Engineer: The target is the Gins51 C-terminal domain-containing protein from a Candidatus Verstraetearchaeota archaeon.

Target sequence: MYKHLLDVLNEELESEELSQLPSDFYINVQAYMHSLRDKIKNGSDVEAKLAEAEAKLACEVVGAIVSLRLRKILKHFLVGASGPPKNLLEVELSAYEKISSAIEEFLSLTEKFASLEEGVLAKKILVRFLREVPAFVGVDLKTYGPFKPEDVANIPVINAEALAKRGVAEILG

Starting minibinder: SISEEAKELIEKLEEFANSKNFNLDEFHSLFEQVKNFVSKASDSGGSSSDEKKTIPKSLEKALDIFIDSFDAKLKDILLK

Structure prediction before any mutation:
């Protein structure tokens, strides 16, 4: 088992893609770690010392394998790939789905900024009133006026154009 | 001699610990050499397998440093 962990680590270090692992990989790692803990408890002083060293080593290697695989999962999101990468184990796919949901929630913040495009539709322009105009509600739901001849105001473009077509205002630009 | 073999292992473990190279095959080979040394020393001690630990304290210390150096090297690679 220990040699196998080193071989997996080396594969994960050498490739940009997730290595194919047995479906029971993490289950087998857990059983292996349990066997080392039994040797630490029940072995001779020599057996316990070697098992302790091997357990520490195995823990570090497994941690590195998991960290490398997570890094590749995150890179997969950053390049905008559709769906999960190949070779995820079942427990990793579950984690992938949670990460994907968190990213989607974070990106939903852009919906607050989508109104900036709609705000262009309510863009304001300077006009000079040629006639008396009573108070009105603009397309932005704000009240404008009342205005007298020669008044200048900054009103939504849509309202300004309507008033200019009626001859009551002149667009200044 | 067992004492001379232990000194050679200690030297190799310390050389790996001080090296800037990260080589998994070298690490595996050295760890297996320690396991083989411990097994050989136990067998030369007598007919009973339950009686004695045979790891010299200097070798035990070198082994601890060797394991710690592997962790440090591995973490350094992961930060890249």
């Amino acid at each position: 088992m220990y040699k196998h962990l080193l071989d997996v680590l080396n594969e994960e270090l050498e490739s940009e893609e997730l290595s194919q692992l047995p479906s029971d990989f993490y289950i087998n790692v857990q059983a292996y770690m349990h066997s080392l803990r039994d040797k630490i408890k029940n072995g001779s002083d020599v057996e316990a010392k070697l098992a302790e060293a091997e357990a520490k080593l195995a823990c570090e290697v497994v941690g590195a394998i998991v960290s490398l695989r997570l890094r590749k999962i995150l890179k997969h999101f950053l390049v905008g790939a559709s769906g999960p990468p190949k070779n995820l184990l079942e427990v990793e796919l579950s984690a992938y789905e949670k990460i994907s949901s968190a990213i989607e929630e974070f990106l939903s913040l852009t919906e607050k900024f989508a109104s900036l495009e709609e705000g262009v539709l309510a863009k304001k322009i300077l006009v000079r009133f040629l006639r008396e105009v009573p108070a009105f509600v603009g397309v932005d739901l704000k009240t404008y006026g009342p205005f007298k001849p020669e008044d200048v105001a900054n009103i939504p473009v849509i309202n300004a154009e309507a008033l200019a077509k009626r001859g009551v205002a002149e667009i200044l630009g | 001699s067992i004492s001379e073999e232990a000194k050679e292992l200690i030297e190799k473990l310390e050389e790996f610990a001080n090296s800037k190279n990260f080589n998994l095959d070298e690490f595996h080979s050295l760890f297996e050499q320690v396991k083989n040394f411990v097994s050989k020393a136990s067998d030369s001690g007598g007919s009973s397998s339950d009686e004695k630990k045979t790891i010299p304290k200097s070798l035990e210390k070198a082994l601890d440093i060797f394991i710690d150096s592997f962790d440090a090297k591995l973490k350094d690679i992961l930060l890249k």

Analyst: All structures and binding outcomes here are computer predictions, not measurements.

Engineer: What does E60D+D64W+L78W do to the binder?

Analyst: It comes out behind in the prediction. Binder E60 and D64 form salt bridges with target K49, while binder L78 rests on target A64 and L68. The variant has no reliable pose, so lost charge pairing and added bulk are only possible causes.

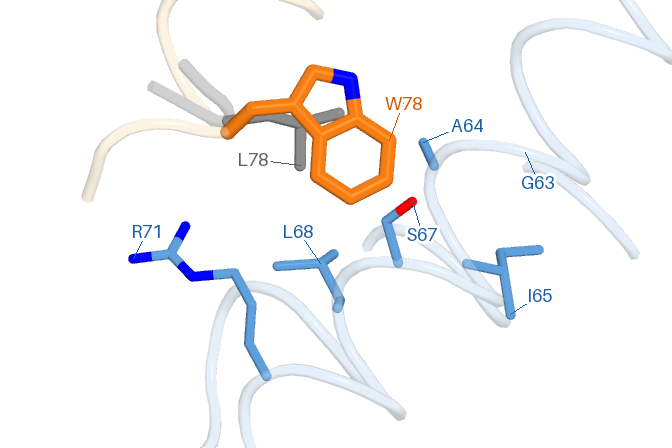
L78W near target A64, L68 and R71, with the old side chain gray, the new one orange and target residues blue. Here and below, any dashes link polar atoms that lie close in one sampled model; only those that persist from model to model count as bonds in the text.

Engineer: What about F27Y+K53Y+L79D?

Analyst: The prediction is about level, so the start remains the incumbent. Binder Y27 keeps phenylalanine's contact with target L57, suggesting room for a hydroxyl. The other two positions only graze the target before and after.

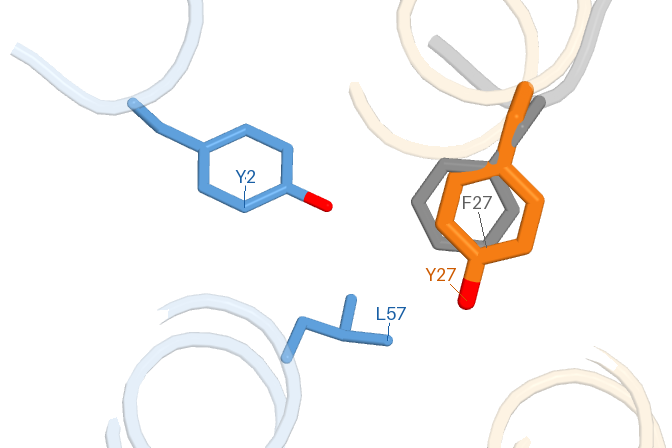
F27Y with target Y2 and L57.

Engineer: And F27W+F31L+I67Q?

Analyst: The predicted effect is negative, with no dependable pose. In the incumbent, binder F27 and F31 share target L57, F31 also covers target Y2, A53 and E54, and binder I67 leans on target K56. Resizing both rings while making position 67 polar may disrupt this packing.

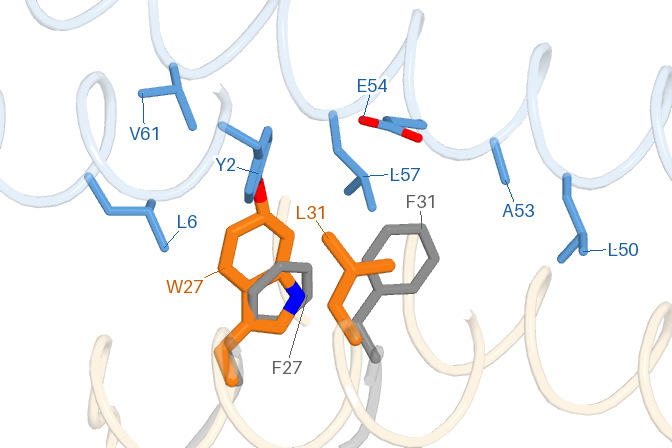
F31L and F27W near target Y2, A53, E54 and L57.

Engineer: How does H28G+F31W+I67V fare?

Analyst: It comes out ahead in the prediction and becomes the incumbent. Binder W31 covers the same target residues as phenylalanine with a broader ring, and binder V67 adds target L57 to K56. Glycine gives up histidine's packing against target Y2, K3 and L6, but binder F27 now reaches Y2 and L6. The helix may settle better, though no substitution can be credited alone.

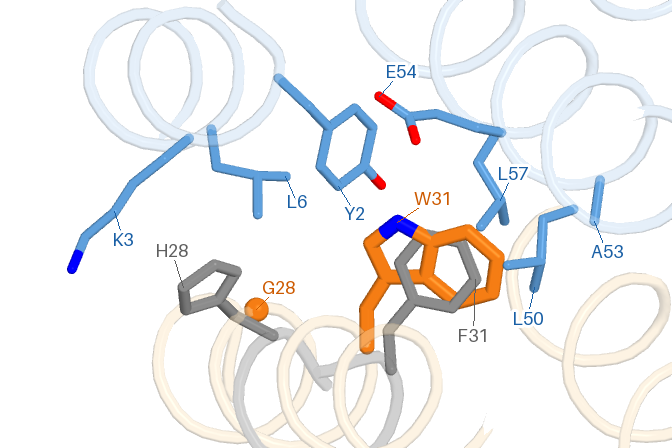
F31W and H28G with target Y2, K3, L6, E54 and L57.

Engineer: What happens with L24Y+V34M?

Analyst: This pair falls behind in the prediction, and its placement is uncertain. Binder L24 lies against target L9 and N10, while binder V34 only brushes target L50. Either larger replacement might crowd the interface.

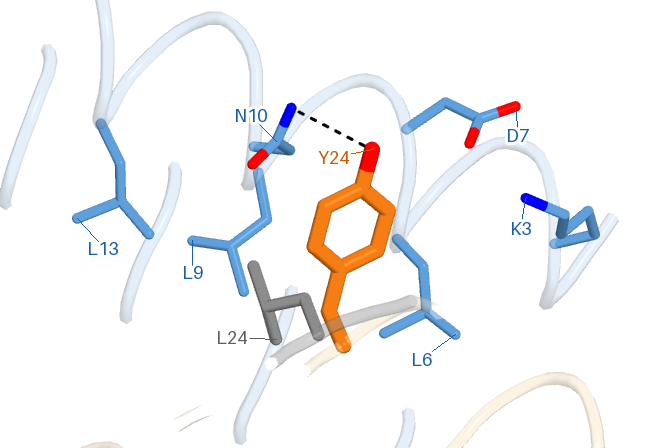
L24Y near target L6, L9 and N10.

Engineer: And F27L+F70L?

Analyst: The predicted effect is neutral, and the incumbent stays. Binder position 27 keeps only target L6, losing Y2 and L57; position 70 keeps target L57, losing E60 and V61. Two salt bridges also go. Binder L63 and F66 gain packing on target A53 and L57, respectively, which may compensate.

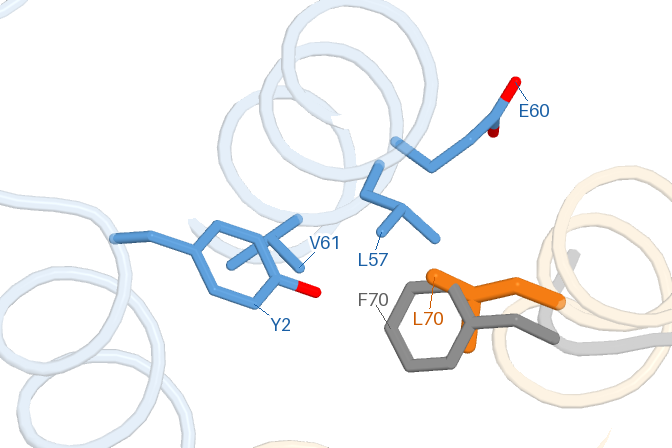
F70L with target L57, E60 and V61.

Engineer: What does F27H+F66Y give?

Analyst: It comes out far ahead in the prediction, and both substitutions carry forward. Binder H27 retains the packing on target Y2, L6 and L57 and adds a hydrogen bond to Y2. Histidine offers a flat ring with polar nitrogens, a plausible match for a tyrosine among leucines. Binder W31 also gains a hydrogen bond to target E54. Position 66 has no lasting contact either way, but an indirect contribution remains possible.

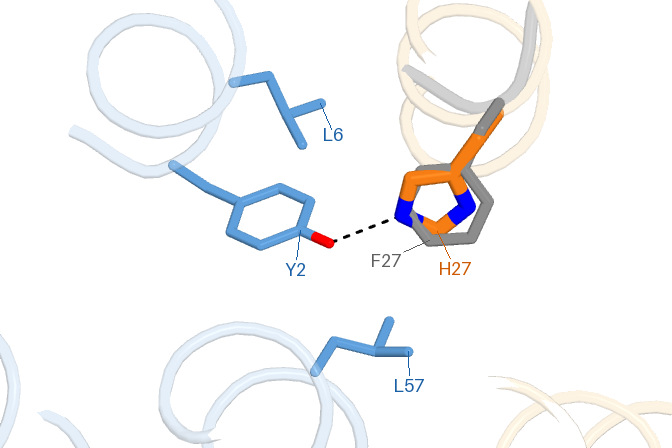
F27H with target Y2, L6 and L57.

Engineer: How about F70W+D71N+L78W?

Analyst: The predicted effect is strongly negative, and no trustworthy pose emerges. Binder F70 fits against target L57, E60 and V61, and binder L78 against target A64 and L68. Asparagine would remove binder D71's like-charge pairing with target E60, but the tryptophans may be too bulky.

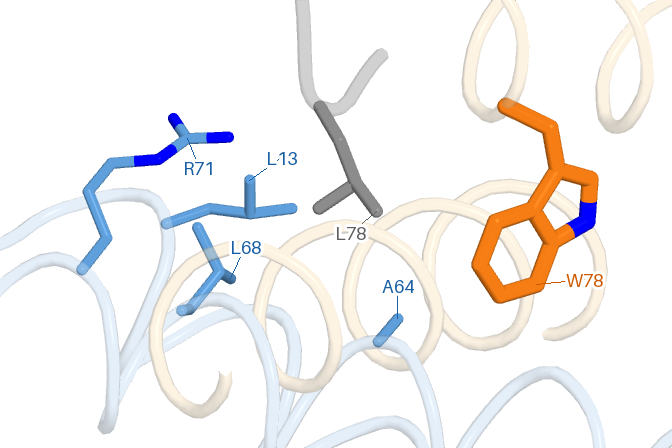
L78W overlaid on the earlier design's pose, near target A64, L68 and R71.

Engineer: And S42D+T54S?

Analyst: The prediction is essentially unchanged, so neither is kept. Both binder positions skim target V46; S54 still does, while D42 has no persistent contact. These edge contacts seem to matter little.

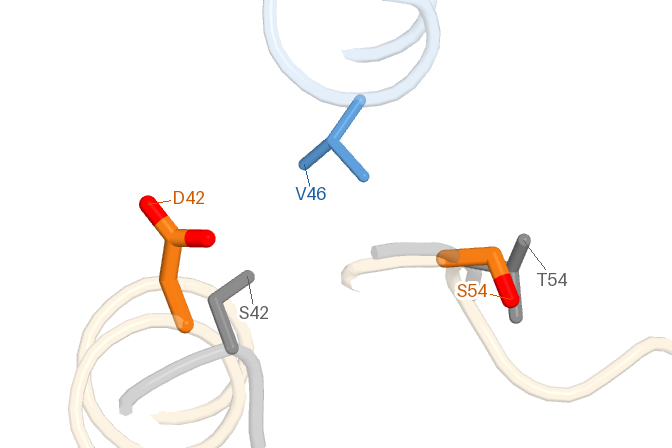
T54S and S42D near target V46.

Engineer: What comes of E60L+D71Y+L78V?

Analyst: It draws level in the prediction, leaving the incumbent in place. Binder L60 still touches target K49 but loses the salt bridge, while binder Y71 rests on target E60 without aspartate's repulsion, so the effects may cancel. Binder V78 keeps leucine's contacts with target A64 and L68, and the backbone hydrogen bond to target R71, which needs no particular side chain.

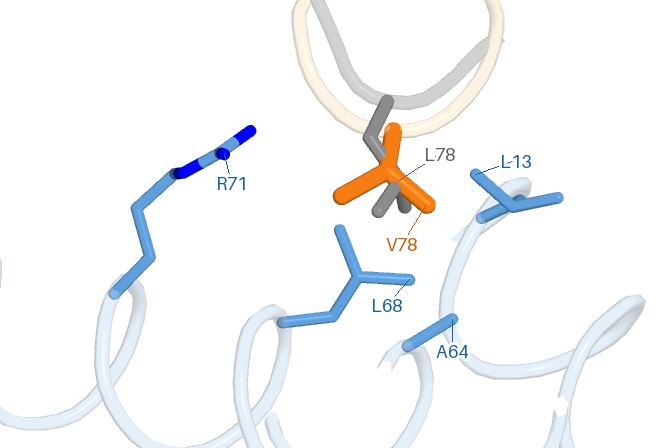
L78V with target A64, L68 and R71.

Engineer: What about L24H+W31F+K35E?

Analyst: That lands far behind in the prediction. Binder F31 loses tryptophan's contact with target Y2 and its hydrogen bond to target E54. K35E replaces a salt bridge to that same glutamate with a like charge, so E54 loses two partners, a likely cost. Binder H24 hydrogen-bonds to target N10 but trades target L9 for L6.

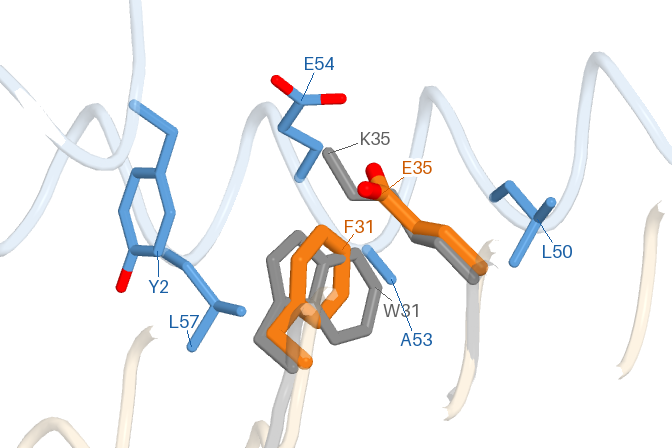
W31F and K35E with target Y2, E54 and L57.

Engineer: And L24F+G28A+L63G?

Analyst: The predicted effect is negative. Binder F24 adds target L6 and L13 to leucine's contacts, A28 grazes target K3 and L6, and G63 loses a faint touch on target A53. Binder D25's hydrogen bond to target N10 and binder D64's salt bridge to target K49 disappear. Glycine may also destabilize the helix, offsetting the broader packing.

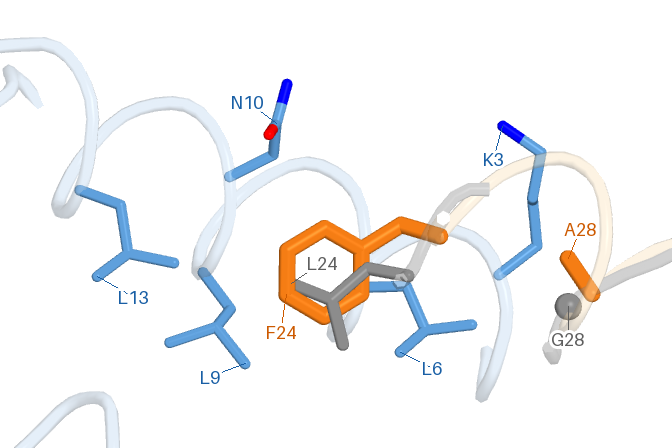
L24F and G28A with target K3, L6, L9, N10 and L13.

Engineer: How does E60D+F70R do?

Analyst: It comes out far behind in the prediction, without a credible pose. Arginine would put a charge where binder F70 meets hydrophobic target L57 and V61. Shortening binder E60 could also strain its salt bridge to target K49.

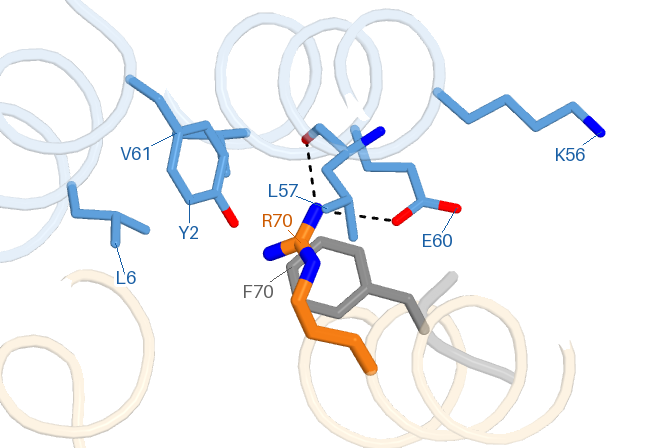
F70R near target L57, E60 and V61.

Engineer: What about I55L+P56K+D64E?

Analyst: The predicted effect is strongly negative, and the pose is unresolved. Binder I55 packs against target K49, and binder D64 pairs with its charge. Binder P56 makes no steady contact, but replacing a rigid proline might loosen the loop holding I55.

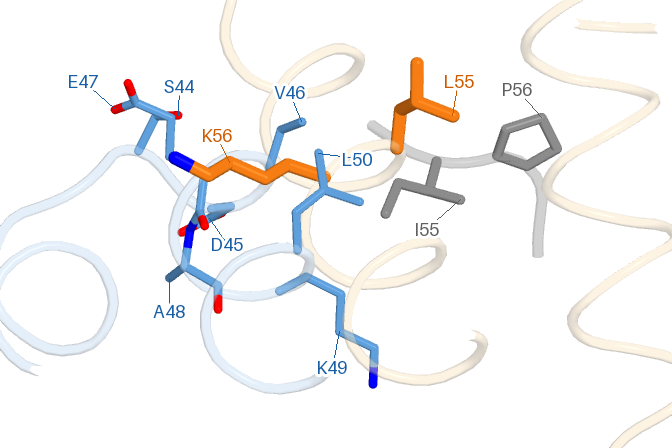
I55L and P56K overlaid on the earlier design's pose, near target V46, K49 and L50.

Engineer: And K35Q+K53E+L74F?

Analyst: The variant falls far behind in the prediction. Binder Q35 keeps only a hydrogen bond to target E54 in place of the salt bridge, and binder E53 loses a glancing contact with target V46. Binder F74 adds target L9 to E60, V61 and A64, but binder H27 loses target L57 and binder F70 loses target V61. Weaker charge pairing and displaced packing could both contribute.

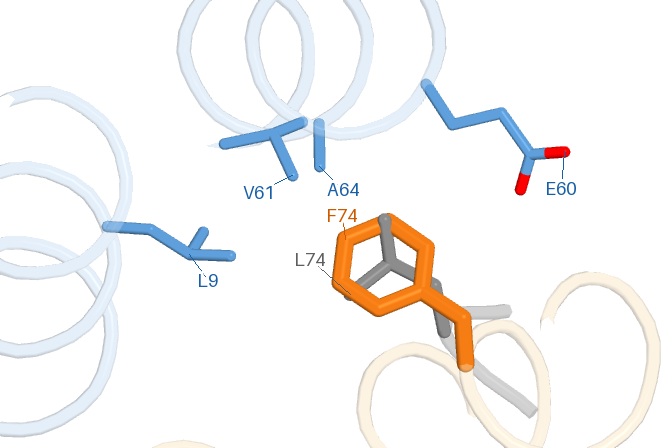
L74F with target L9, E60, V61 and A64.

Engineer: What does L59F+V67L+I77Q do?

Analyst: The predicted effect is positive, and all three join the incumbent. Binder L67 touches only target L57, where valine also reached A53 and K56. Binder Q77 retreats from target L13, and position 59 has no steady contact before or after. Binder D68 regains a salt bridge to target K56, and leucine suits helices better than valine, but the contacts do not clearly explain the gain.

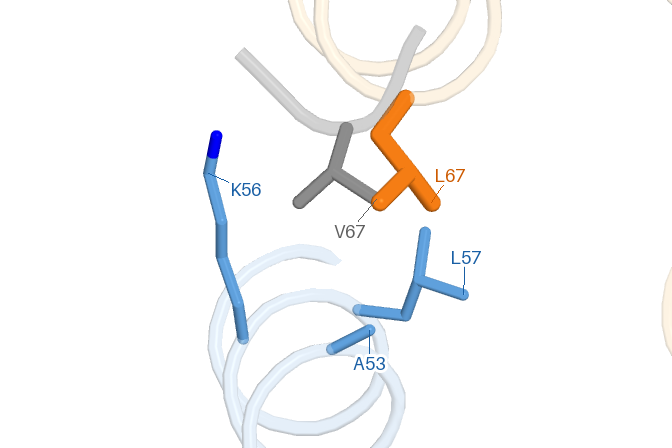
V67L with target A53, K56 and L57.

Engineer: How about L24Y+V34L+S42L?

Analyst: It comes out far behind in the prediction. Binder Y24 keeps target N10 but swaps L9 for L6, position 34 still makes no steady contact, and binder L42 moves from skimming target V46 to packing on target E47. A hydrophobic side chain beside that charge may fit poorly. Position 24 is also suspect, since every ring tried there accompanies a loss, though never alone.

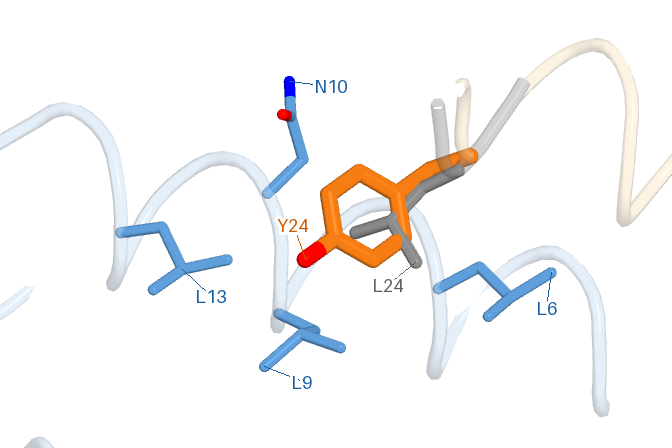
L24Y with target L6, L9, N10 and L13.

Engineer: And I2L+L67V+D71S?

Analyst: The predicted effect is strongly negative, with no reliable placement. Binder I2 has no steady contact, L67 rests on target L57, and D71 lies against target E60 despite their like charges. Valine served at 67 in earlier incumbents, so the size of the drop is unexplained.

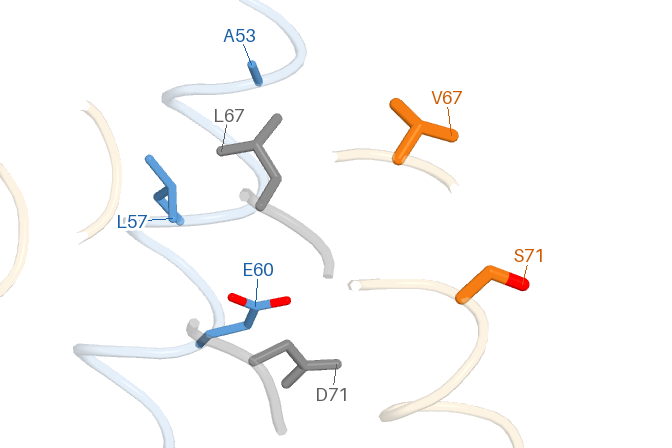
L67V and D71S overlaid on the earlier design's pose, near target A53, L57 and E60.

Engineer: Which design is best overall, and what does this target want?

Analyst: The best carries F27H+H28G+F31W+L59F+F66Y+I67L+I77Q and comes out far ahead of the start in the prediction, with a confidently modelled interface.

Final minibinder: SISEEAKELIEKLEEFANSKNFNLDEHGSLWEQVKNFVSKASDSGGSSSDEKKTIPKSFEKALDIYLDSFDAKLKDQLLK

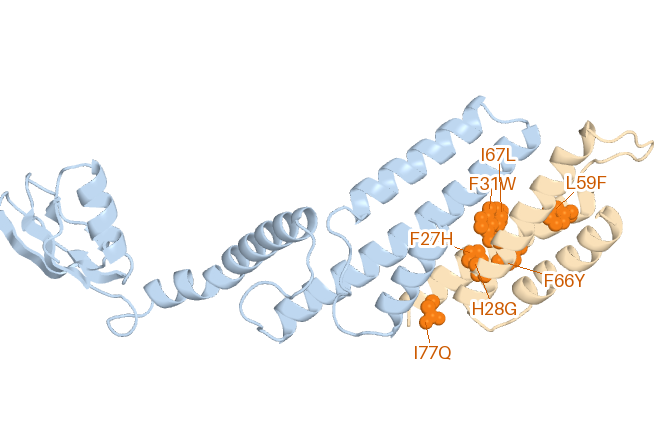
The final complex, with the target pale blue, the binder pale orange and side chains that differ from the start as orange spheres.

Analyst: The predictions favor hydrophobic packing around target L57, supported by polar partners. On the binder's second helix, that means leucine at 24 against target L9 and N10, histidine at 27 to hydrogen-bond with target Y2, and tryptophan at 31 with lysine at 35 to engage target E54.

On the third helix, they favor binder L67 and F70 against target L57, binder D68 paired with target K56, and moderately sized aliphatic residues at 74 and 78 over target A64. Leucine at 70 and valine at 78 appear tolerated.

Since substitutions come in groups, the cautions are tentative. The predictions disfavor rings at binder 24, losing the positive charge at 35, arginine or tryptophan at 70, added bulk at 74 or 78, and disturbing the loop at 55 and 56.